Mutations in a minibinder designed against a phage tail assembly protein

Target, a phage tail assembly protein (possibly one domain of it): MVSTPEGERYFPCVNISGEPEAYFRMSPEDWLQAEMQGEIMALVHSHPGGLPWLSEADRRLQVQSDLPWWLVCRGTIHKFRCVPHLTGRRFEHGVTDCYTLFRDAYHLAGIEMPDFHRGDDWWRHGQNLYLDNLEATGLYQVPLSSAQPGDVLLCCFGSSVPNHAAIYCGDSELLHHIPEQLSKRERYTDKWQRRTHSLWRHREWHASAFTGICNDLAAASTFV

Starting binder, 63 residues: GYEGLSDYEVLELKKYNVRLLKSLPPTEENRKERDEAISIIKELVDLIMDPNYKPKPDDRYIR

Computed backbone of the complex, before any changes:
Amino acid sequence: MVSTPEGERYFPCVNISGEPEAYFRMSPEDWLQAEMQGEIMALVHSHPGGLPWLSEADRRLQVQSDLPWWLVCRGTIHKFRCVPHLTGRRFEHGVTDCYTLFRDAYHLAGIEMPDFHRGDDWWRHGQNLYLDNLEATGLYQVPLSSAQPGDVLLCCFGSSVPNHAAIYCGDSELLHHIPEQLSKRERYTDKWQRRTHSLWRHREWHASAFTGICNDLAAASTFV
Amino acid sequence: GYEGLSDYEVLELKKYNVRLLKSLPPTEENRKERDEAISIIKELVDLIMDPNYKPKPDDRYIR
Repeated sequence: MVSTPEGERYFPCVNISGEPEAYFRMSPEDWLQAEMQGEIMALVHSHPGGLPWLSEADRRLQVQSDLPWWLVCRGTIHKFRCVPHLTGRRFEHGVTDCYTLFRDAYHLAGIEMPDFHRGDDWWRHGQNLYLDNLEATGLYQVPLSSAQPGDVLLCCFGSSVPNHAAIYCGDSELLHHIPEQLSKRERYTDKWQRRTHSLWRHREWHASAFTGICNDLAAASTFV
Repeated sequence: GYEGLSDYEVLELKKYNVRLLKSLPPTEENRKERDEAISIIKELVDLIMDPNYKPKPDDRYIR
């Protein structure tokens, strides 16, 4: 898709992949023609008979291209923002923090979460952003014993108010982003268990949606 | 080649050459410079879309 002075336009491109069932590859000639028409705003890619999530190869190429990708699957367009890989992010409050990690992971799983304004140390100033907003955004509390991949773990770090969110990945692993650390996967050990407040599940979540997150985790590990 | 560049550097070099090409009228005076920019853009796009390309990490991912 290209933004032009006359509006947004689709430019058909040839898939030149040597393995077209496995990945998409646009020709340099088609790309250059699109560049000369305006600003490229998204790459459009199809999964005929495939799944509605970006593959490992798609995610790797998306991050390389630094563009939104629109995935056509079974007559529906699935729009994916170019979010950073879920692991290896530098922490910056309100930009690349624990909530942004959760929001971007859910985006890759096909669930768009709202972006909230977050003041520094909001839990010290009478705000309870997680507990006040999770139900309104589609999550409900579940027992810790029922944990499944994609559930959101709320944790307390130095506060009785939950101030941290992590994604349960199954197999006793969390995907999380703590200040002064790169985002990473970590085992759900006693230190996390002692800080656990509650566990939450999205109403639209189903087990296959975790595939979009797994594909990004695999793409990131290939390059580092 | 471009083997010494990160993902970010490859993208910025492609963007630079696209802007350069757009800034040059299609005159005979500019033909050589335009052809060079076109060649560079095509090489960088081919690299960006190569699933086997392994660029150097950049500051966005390492710390």

The site includes a helical patch of the target formed by Pro28, Glu29, Trp31, Leu32, Glu35 and Met36. Nearby lie Tyr23 to Ser27, a second helical stretch from Arg60 to Ser65, and the loop residues Pro84, Arg90 and Phe223. The binder meets this surface with two helices and the loop that follows them. All structures and binding outcomes here are predictions from modeled interfaces, not measurements. Mutations always refer to the binder, and each design is made from the running best, initially the starting sequence.

The binder with Lys22Leu/Asp59Glu is predicted to be a much weaker hit than the running best, and has no reliable pose. Lys22, in the first helix, packs against target Met36 and hydrogen-bonds to the backbone of Glu35 and Gly38, which a leucine side chain cannot do. Loop residue Asp59 only grazes target Arg90, so the lysine is the likelier loss.

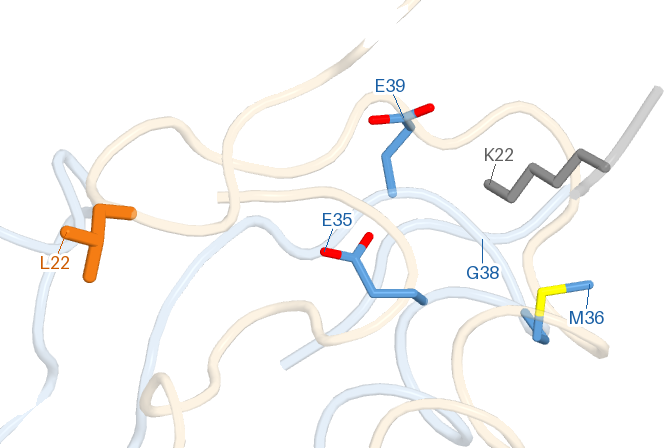
Lys22Leu, laid onto the earlier pose near target Glu35, Met36 and Gly38, with the old side chain gray, the new one orange and target residues blue. Here and below, any dashes link polar atoms that lie close in one sampled model; only those that persist from model to model count as bonds in the text.

Predicted affinity after Val45Pro/Ile48Val is greatly reduced, and the placement becomes uncertain. In the second helix, Val45 rests on target Pro28 and Trp31, while Ile48 meets Ser65 and bonds through its backbone to Gln64. Proline may disrupt this helix, though the shorter residue at 48 could also contribute.

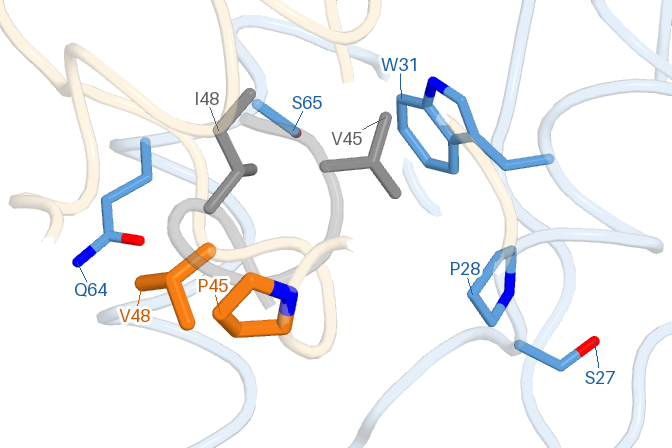
Val45Pro/Ile48Val with target Pro28, Trp31, Gln64 and Ser65.

Ile38Leu leaves the predicted hold on the target far looser, with no dependable pose. Ile38, in the second helix, packs against target Leu32. Leucine is equally large and hydrophobic, so the position of the branch may matter, although the contacts do not explain so large an effect.

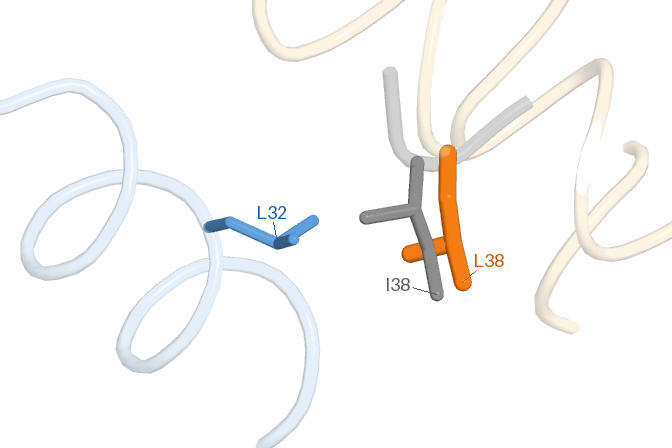
Ile38Leu with target Leu32.

If Lys22His/Asp46Tyr is introduced, binding is expected to weaken sharply, and the model finds no convincing pose. Histidine lacks the reach of lysine toward the backbone of target Glu35 and Gly38. Tyrosine cannot form the salt bridge that Asp46, in the second helix, makes with target Arg25. Either change could be responsible.

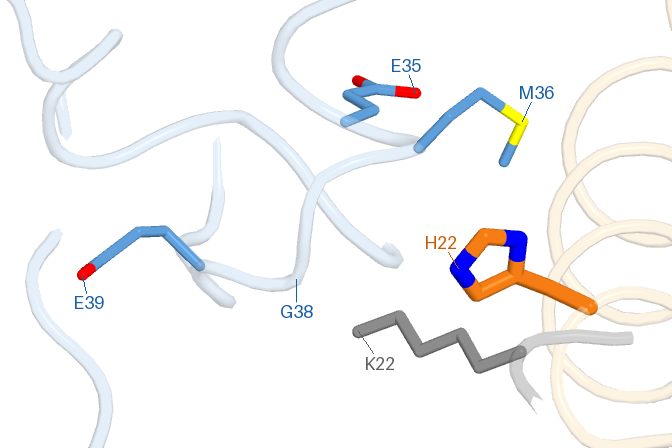
Lys22His near target Glu35, Met36 and Gly38.

Versus the running best, Leu11Glu/Asp50Asn is predicted to bind far worse, without a settled pose. The pair puts a charge where first-helix Leu11 packs against target Ser65 and removes one where loop residue Asp50 lies against Arg25. Their effects cannot be separated.

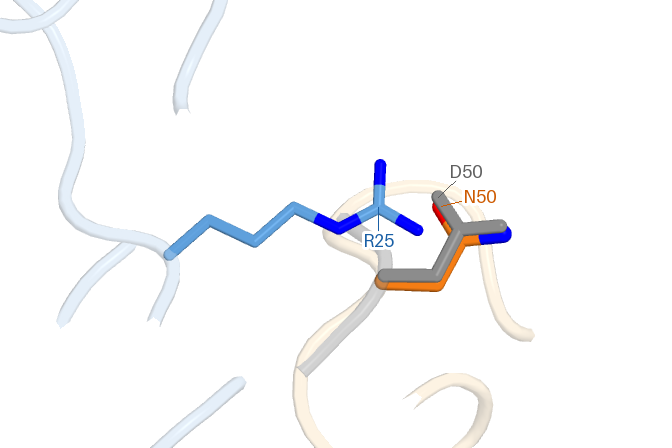
Asp50Asn with target Arg25.

The binder with Asp46Asn/Pro51Glu is a comparable hit in the prediction, and the running best stays. Asn46 keeps its contact with target Pro28 but loses the salt bridge and backbone hydrogen bond to Arg25. Glu51, in the loop, still meets target Tyr23 but loses the backbone bond to Arg60. Binder Leu11 gains target Asp66, while binder Lys42 and Asp50 part from Leu32 and Arg25, respectively. The salt bridge at 46 therefore appears dispensable.

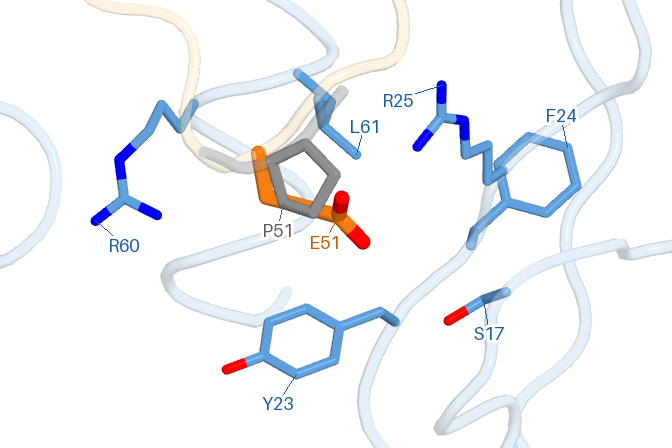
Pro51Glu with target Tyr23, Arg25 and Arg60.

Computed affinity after Val18Arg/Asp46Glu falls steeply, leaving no trustworthy pose. Val18, in the first helix, packs against target Glu35. Arginine offers a complementary charge but may be too bulky there, and the longer acid at 46 may also fit poorly.

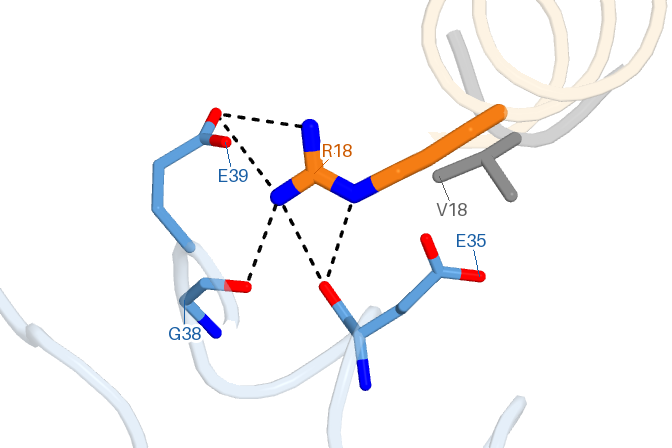
Val18Arg near target Glu35, Gly38 and Glu39.

Pro51Phe leaves the modeled hold about as it was and is not carried forward. The ring keeps the contact with target Tyr23 and adds packing against Ala57 and Arg60, and the backbone bond to Arg60 persists. Binder Lys42 and Asp50 again part from target Leu32 and Arg25, possibly offsetting the gain.

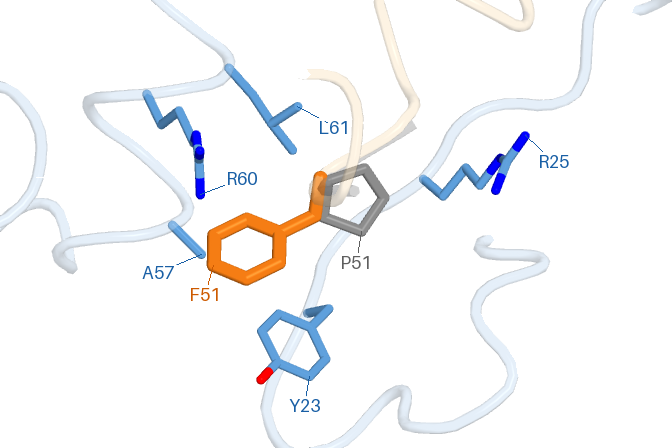
Pro51Phe with target Tyr23, Ala57 and Arg60.

With Ile41Leu, binding is predicted to weaken greatly, and the pose is no longer well defined. Ile41 sits one helical turn from Ile38 and also packs against target Leu32. This patch may prefer side chains that branch at the beta carbon, close to the backbone.

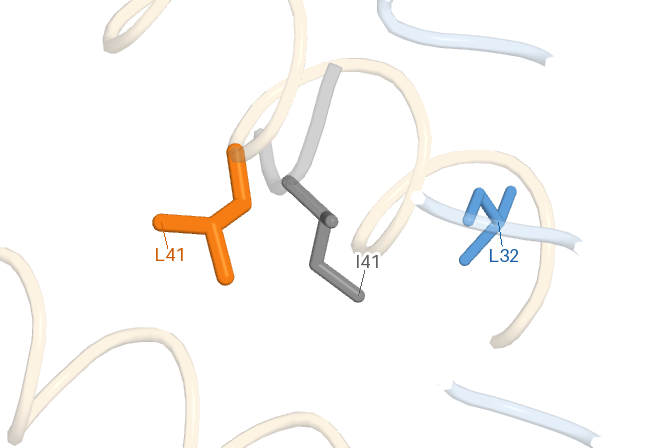
Ile41Leu, laid onto the earlier pose beside target Leu32.

Leu47Tyr/Ile48Ser is predicted to bind much worse than the running best and cannot be placed reliably. Leu47, late in the second helix, only brushes target Gln64. Serine at 48 removes most of the nonpolar bulk lying against target Ser65, a plausible cause that this pair does not isolate.

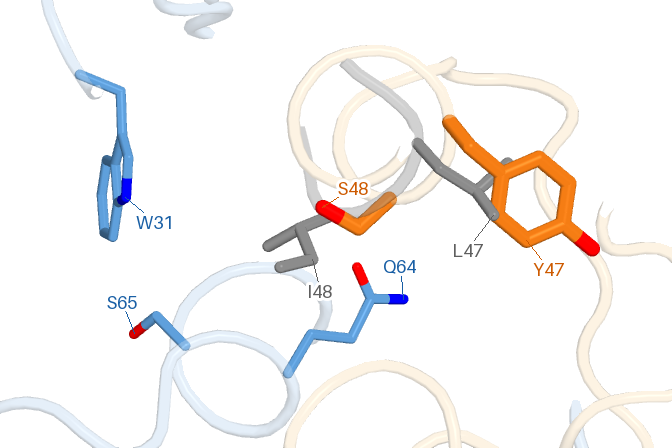
Leu47Tyr/Ile48Ser with target Trp31, Gln64 and Ser65.

The binder with Ile41Val/Ile48Lys is a far weaker predicted hit, with an uncertain pose. Valine shortens the side chain facing target Leu32, while lysine brings a charge to the packing site at Ser65. The result fits a preference for isoleucine at 48, without proving it.

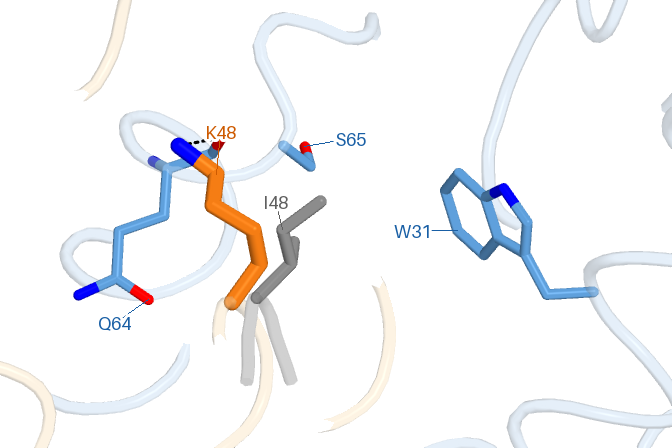
Ile48Lys with target Trp31, Gln64 and Ser65.

Modeled affinity after Leu11Phe/Lys42His is much reduced, and no credible pose emerges. Lys42, in the second helix, lies across target Pro28, Glu29 and Leu32 and forms a salt bridge with Glu29. Histidine may cover this surface less well, or Phe11 may crowd target Ser65.

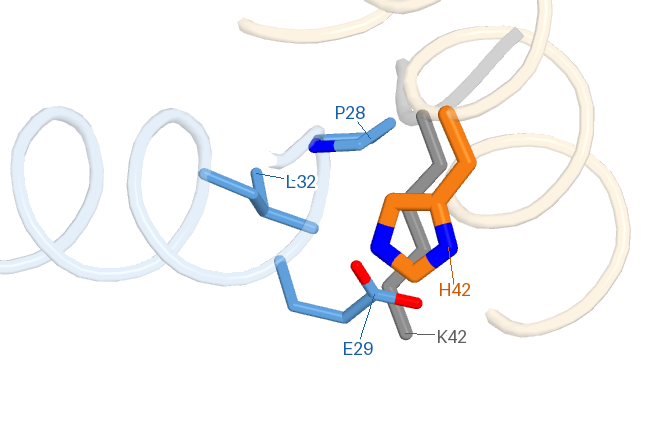
Lys42His with target Pro28, Glu29 and Leu32.

Ile41Val/Lys42Tyr leaves the predicted hold tighter, and this design becomes the running best. Val41 keeps the beta branch and the contact with target Leu32. Tyr42 gives up the salt bridge but still covers Pro28, Glu29 and Leu32, whose nonpolar surfaces may suit a broad ring. Binder Leu21 gains target Leu32, Pro51 gains target Leu61, and the Asp50 backbone bonds to target Gln64. Binder Lys22 loses its bond to Gly38, and Asp50 leaves Arg25. Neither mutation can be credited alone, but the tolerance of Val41 here points to Lys48 as the earlier liability.

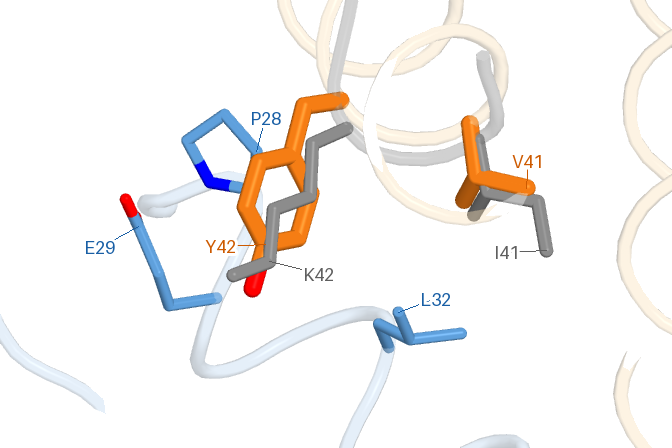
Ile41Val/Lys42Tyr with target Pro28, Glu29 and Leu32.

If Ile48Arg/Pro51Tyr is introduced, binding is expected to weaken severely, with no stable placement in the model. Ile48 now packs against target Trp31 as well as Ser65, and Pro51 against Tyr23 and Leu61. Because phenylalanine is tolerated at 51 in the starting design, the charged residue at 48 is the stronger suspect.

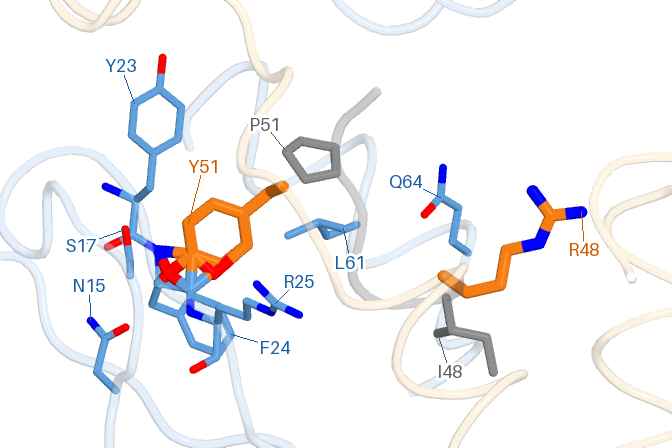
Ile48Arg/Pro51Tyr with target Tyr23, Leu61 and Gln64.

Versus the running best, Asp7Asn is predicted to bind better, and it is carried forward. Asp7, in the first helix, simply rests against target Gln64. Asn7 keeps this contact and hydrogen-bonds to the backbone of Val63 and Gln64. The gain probably arises because an amide can donate to backbone carbonyls, whereas a carboxylate cannot. The backbone of binder Asp59 also gains a bond to target Arg90.

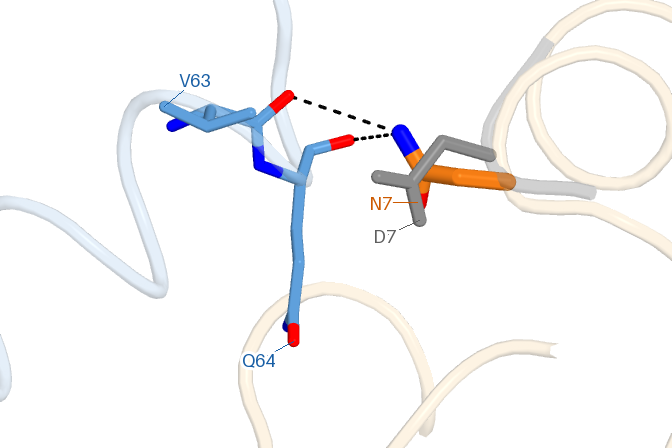
Asp7Asn with target Val63 and Gln64.

The binder with Lys22Phe/Ile62Leu is predicted to be a much weaker hit and lacks a reliable pose. Ile62, in the loop, is only marginally in contact with target Pro84, Arg90 and Thr96. Phenylalanine cannot supply the hydrogen bond from Lys22 to the target Glu35 backbone. As with leucine and histidine at 22, loss of the long amine-tipped side chain is a plausible cause.

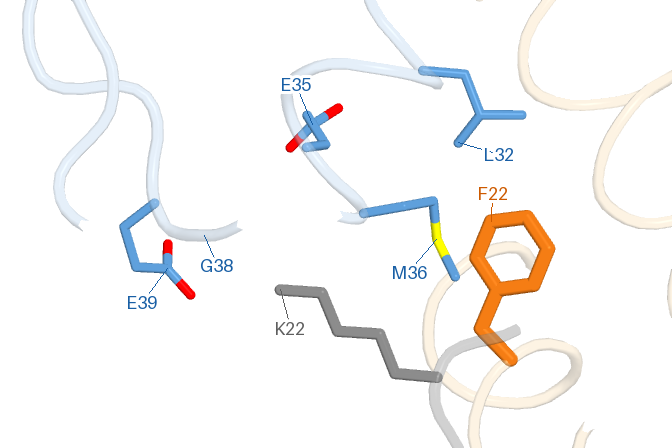
Lys22Phe, laid onto the earlier pose near target Leu32, Glu35 and Met36.

Predicted affinity after Tyr53Arg/Asp59Glu is improved, giving a new running best. In the loop, Tyr53 packs against target Gln64, whereas Arg53 only skims Gln64 and Phe223. Glu59 keeps the backbone bond to target Arg90 and adds a salt bridge, presumably through its longer reach. Binder Lys14 and Ile48 pick up packing against target Trp31, and the Leu47 backbone bonds to Gln64. The salt bridge is an attractive explanation, though it is not isolated. The result also suggests that Leu22 is at fault in Lys22Leu/Asp59Glu.

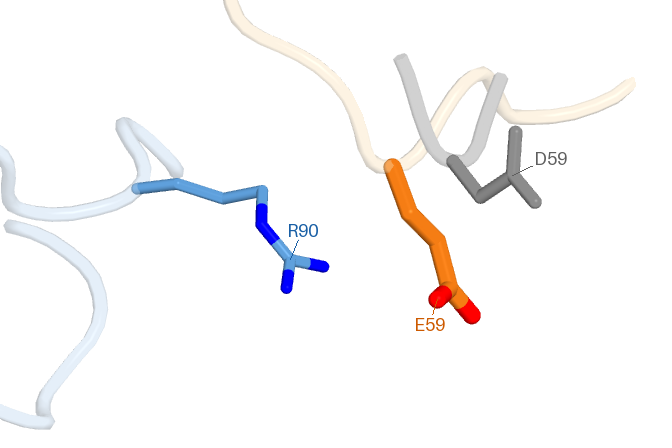
Asp59Glu with target Arg90.

Met49Tyr leaves the computed hold looser, and the running best stays. Met49, at the end of the second helix, packs against target Arg25, Met26 and Trp31. Tyrosine keeps the backbone bond to Arg25 and trades packing there for Leu43 and Ser65, while binder Asp46 regains its salt bridge with Arg25. However, binder Lys14 and Ile48 lose target Trp31, and Leu47 loses its bond to Gln64. The rigid ring may displace neighbors that flexible methionine accommodates.

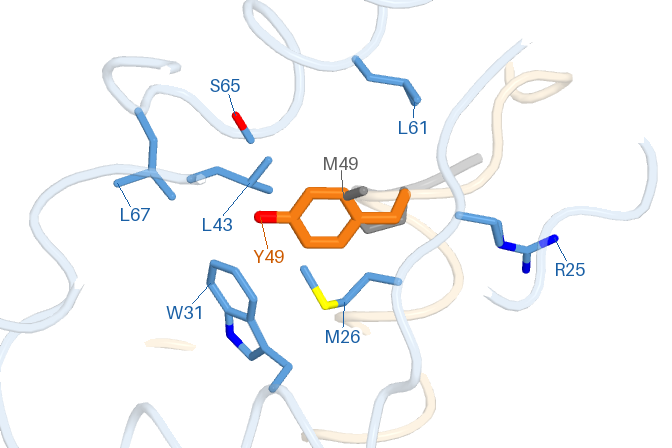
Met49Tyr with target Arg25, Met26, Trp31, Leu43 and Ser65.

The best design overall carries Asp7Asn/Ile41Val/Lys42Tyr/Tyr53Arg/Asp59Glu. It is predicted to bind far better than the start, and its interface is modeled with confidence.

Final binder: GYEGLSNYEVLELKKYNVRLLKSLPPTEENRKERDEAISIVYELVDLIMDPNRKPKPDERYIR

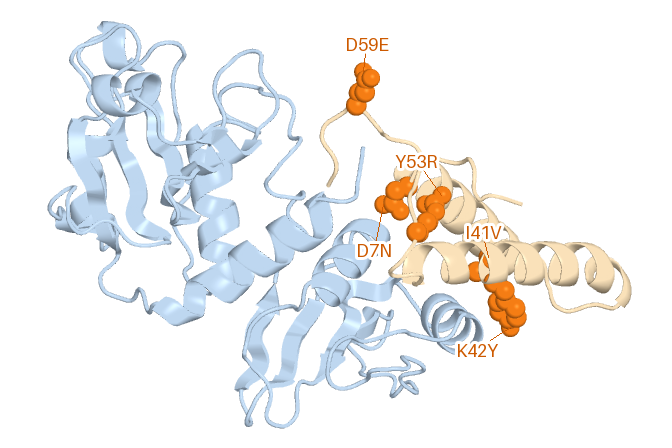
The final complex, with the target pale blue, the binder pale orange and side chains that differ from the start as orange spheres.

Against this target, the predictions favor closely fitted nonpolar packing over Pro28, Trp31 and Leu32. The binder supplies it with beta-branched Ile38, Val41, Val45 and Ile48, aromatic Tyr42 and flexible Met49, while Leu11, Val18 and Leu21 pack against target Ser65, Glu35 and Met36. Around this core, the favored polar groups are an amide at 7 for the backbone of target Val63 and Gln64, lysine at 22 for the Glu35 backbone, and probably glutamate at 59 for Arg90. Binder Lys14 also pairs with target Glu35, though it is never varied. Position 51 tolerates different side chains, and salt bridges from 42 and 46 appear optional.

The predictions argue against leucine at 38 or 41 and tyrosine at 49, each tested alone. On the weaker evidence of paired mutations, they also disfavor replacing Lys22, Ile48 or Leu11, and placing arginine at 18 or proline at 45.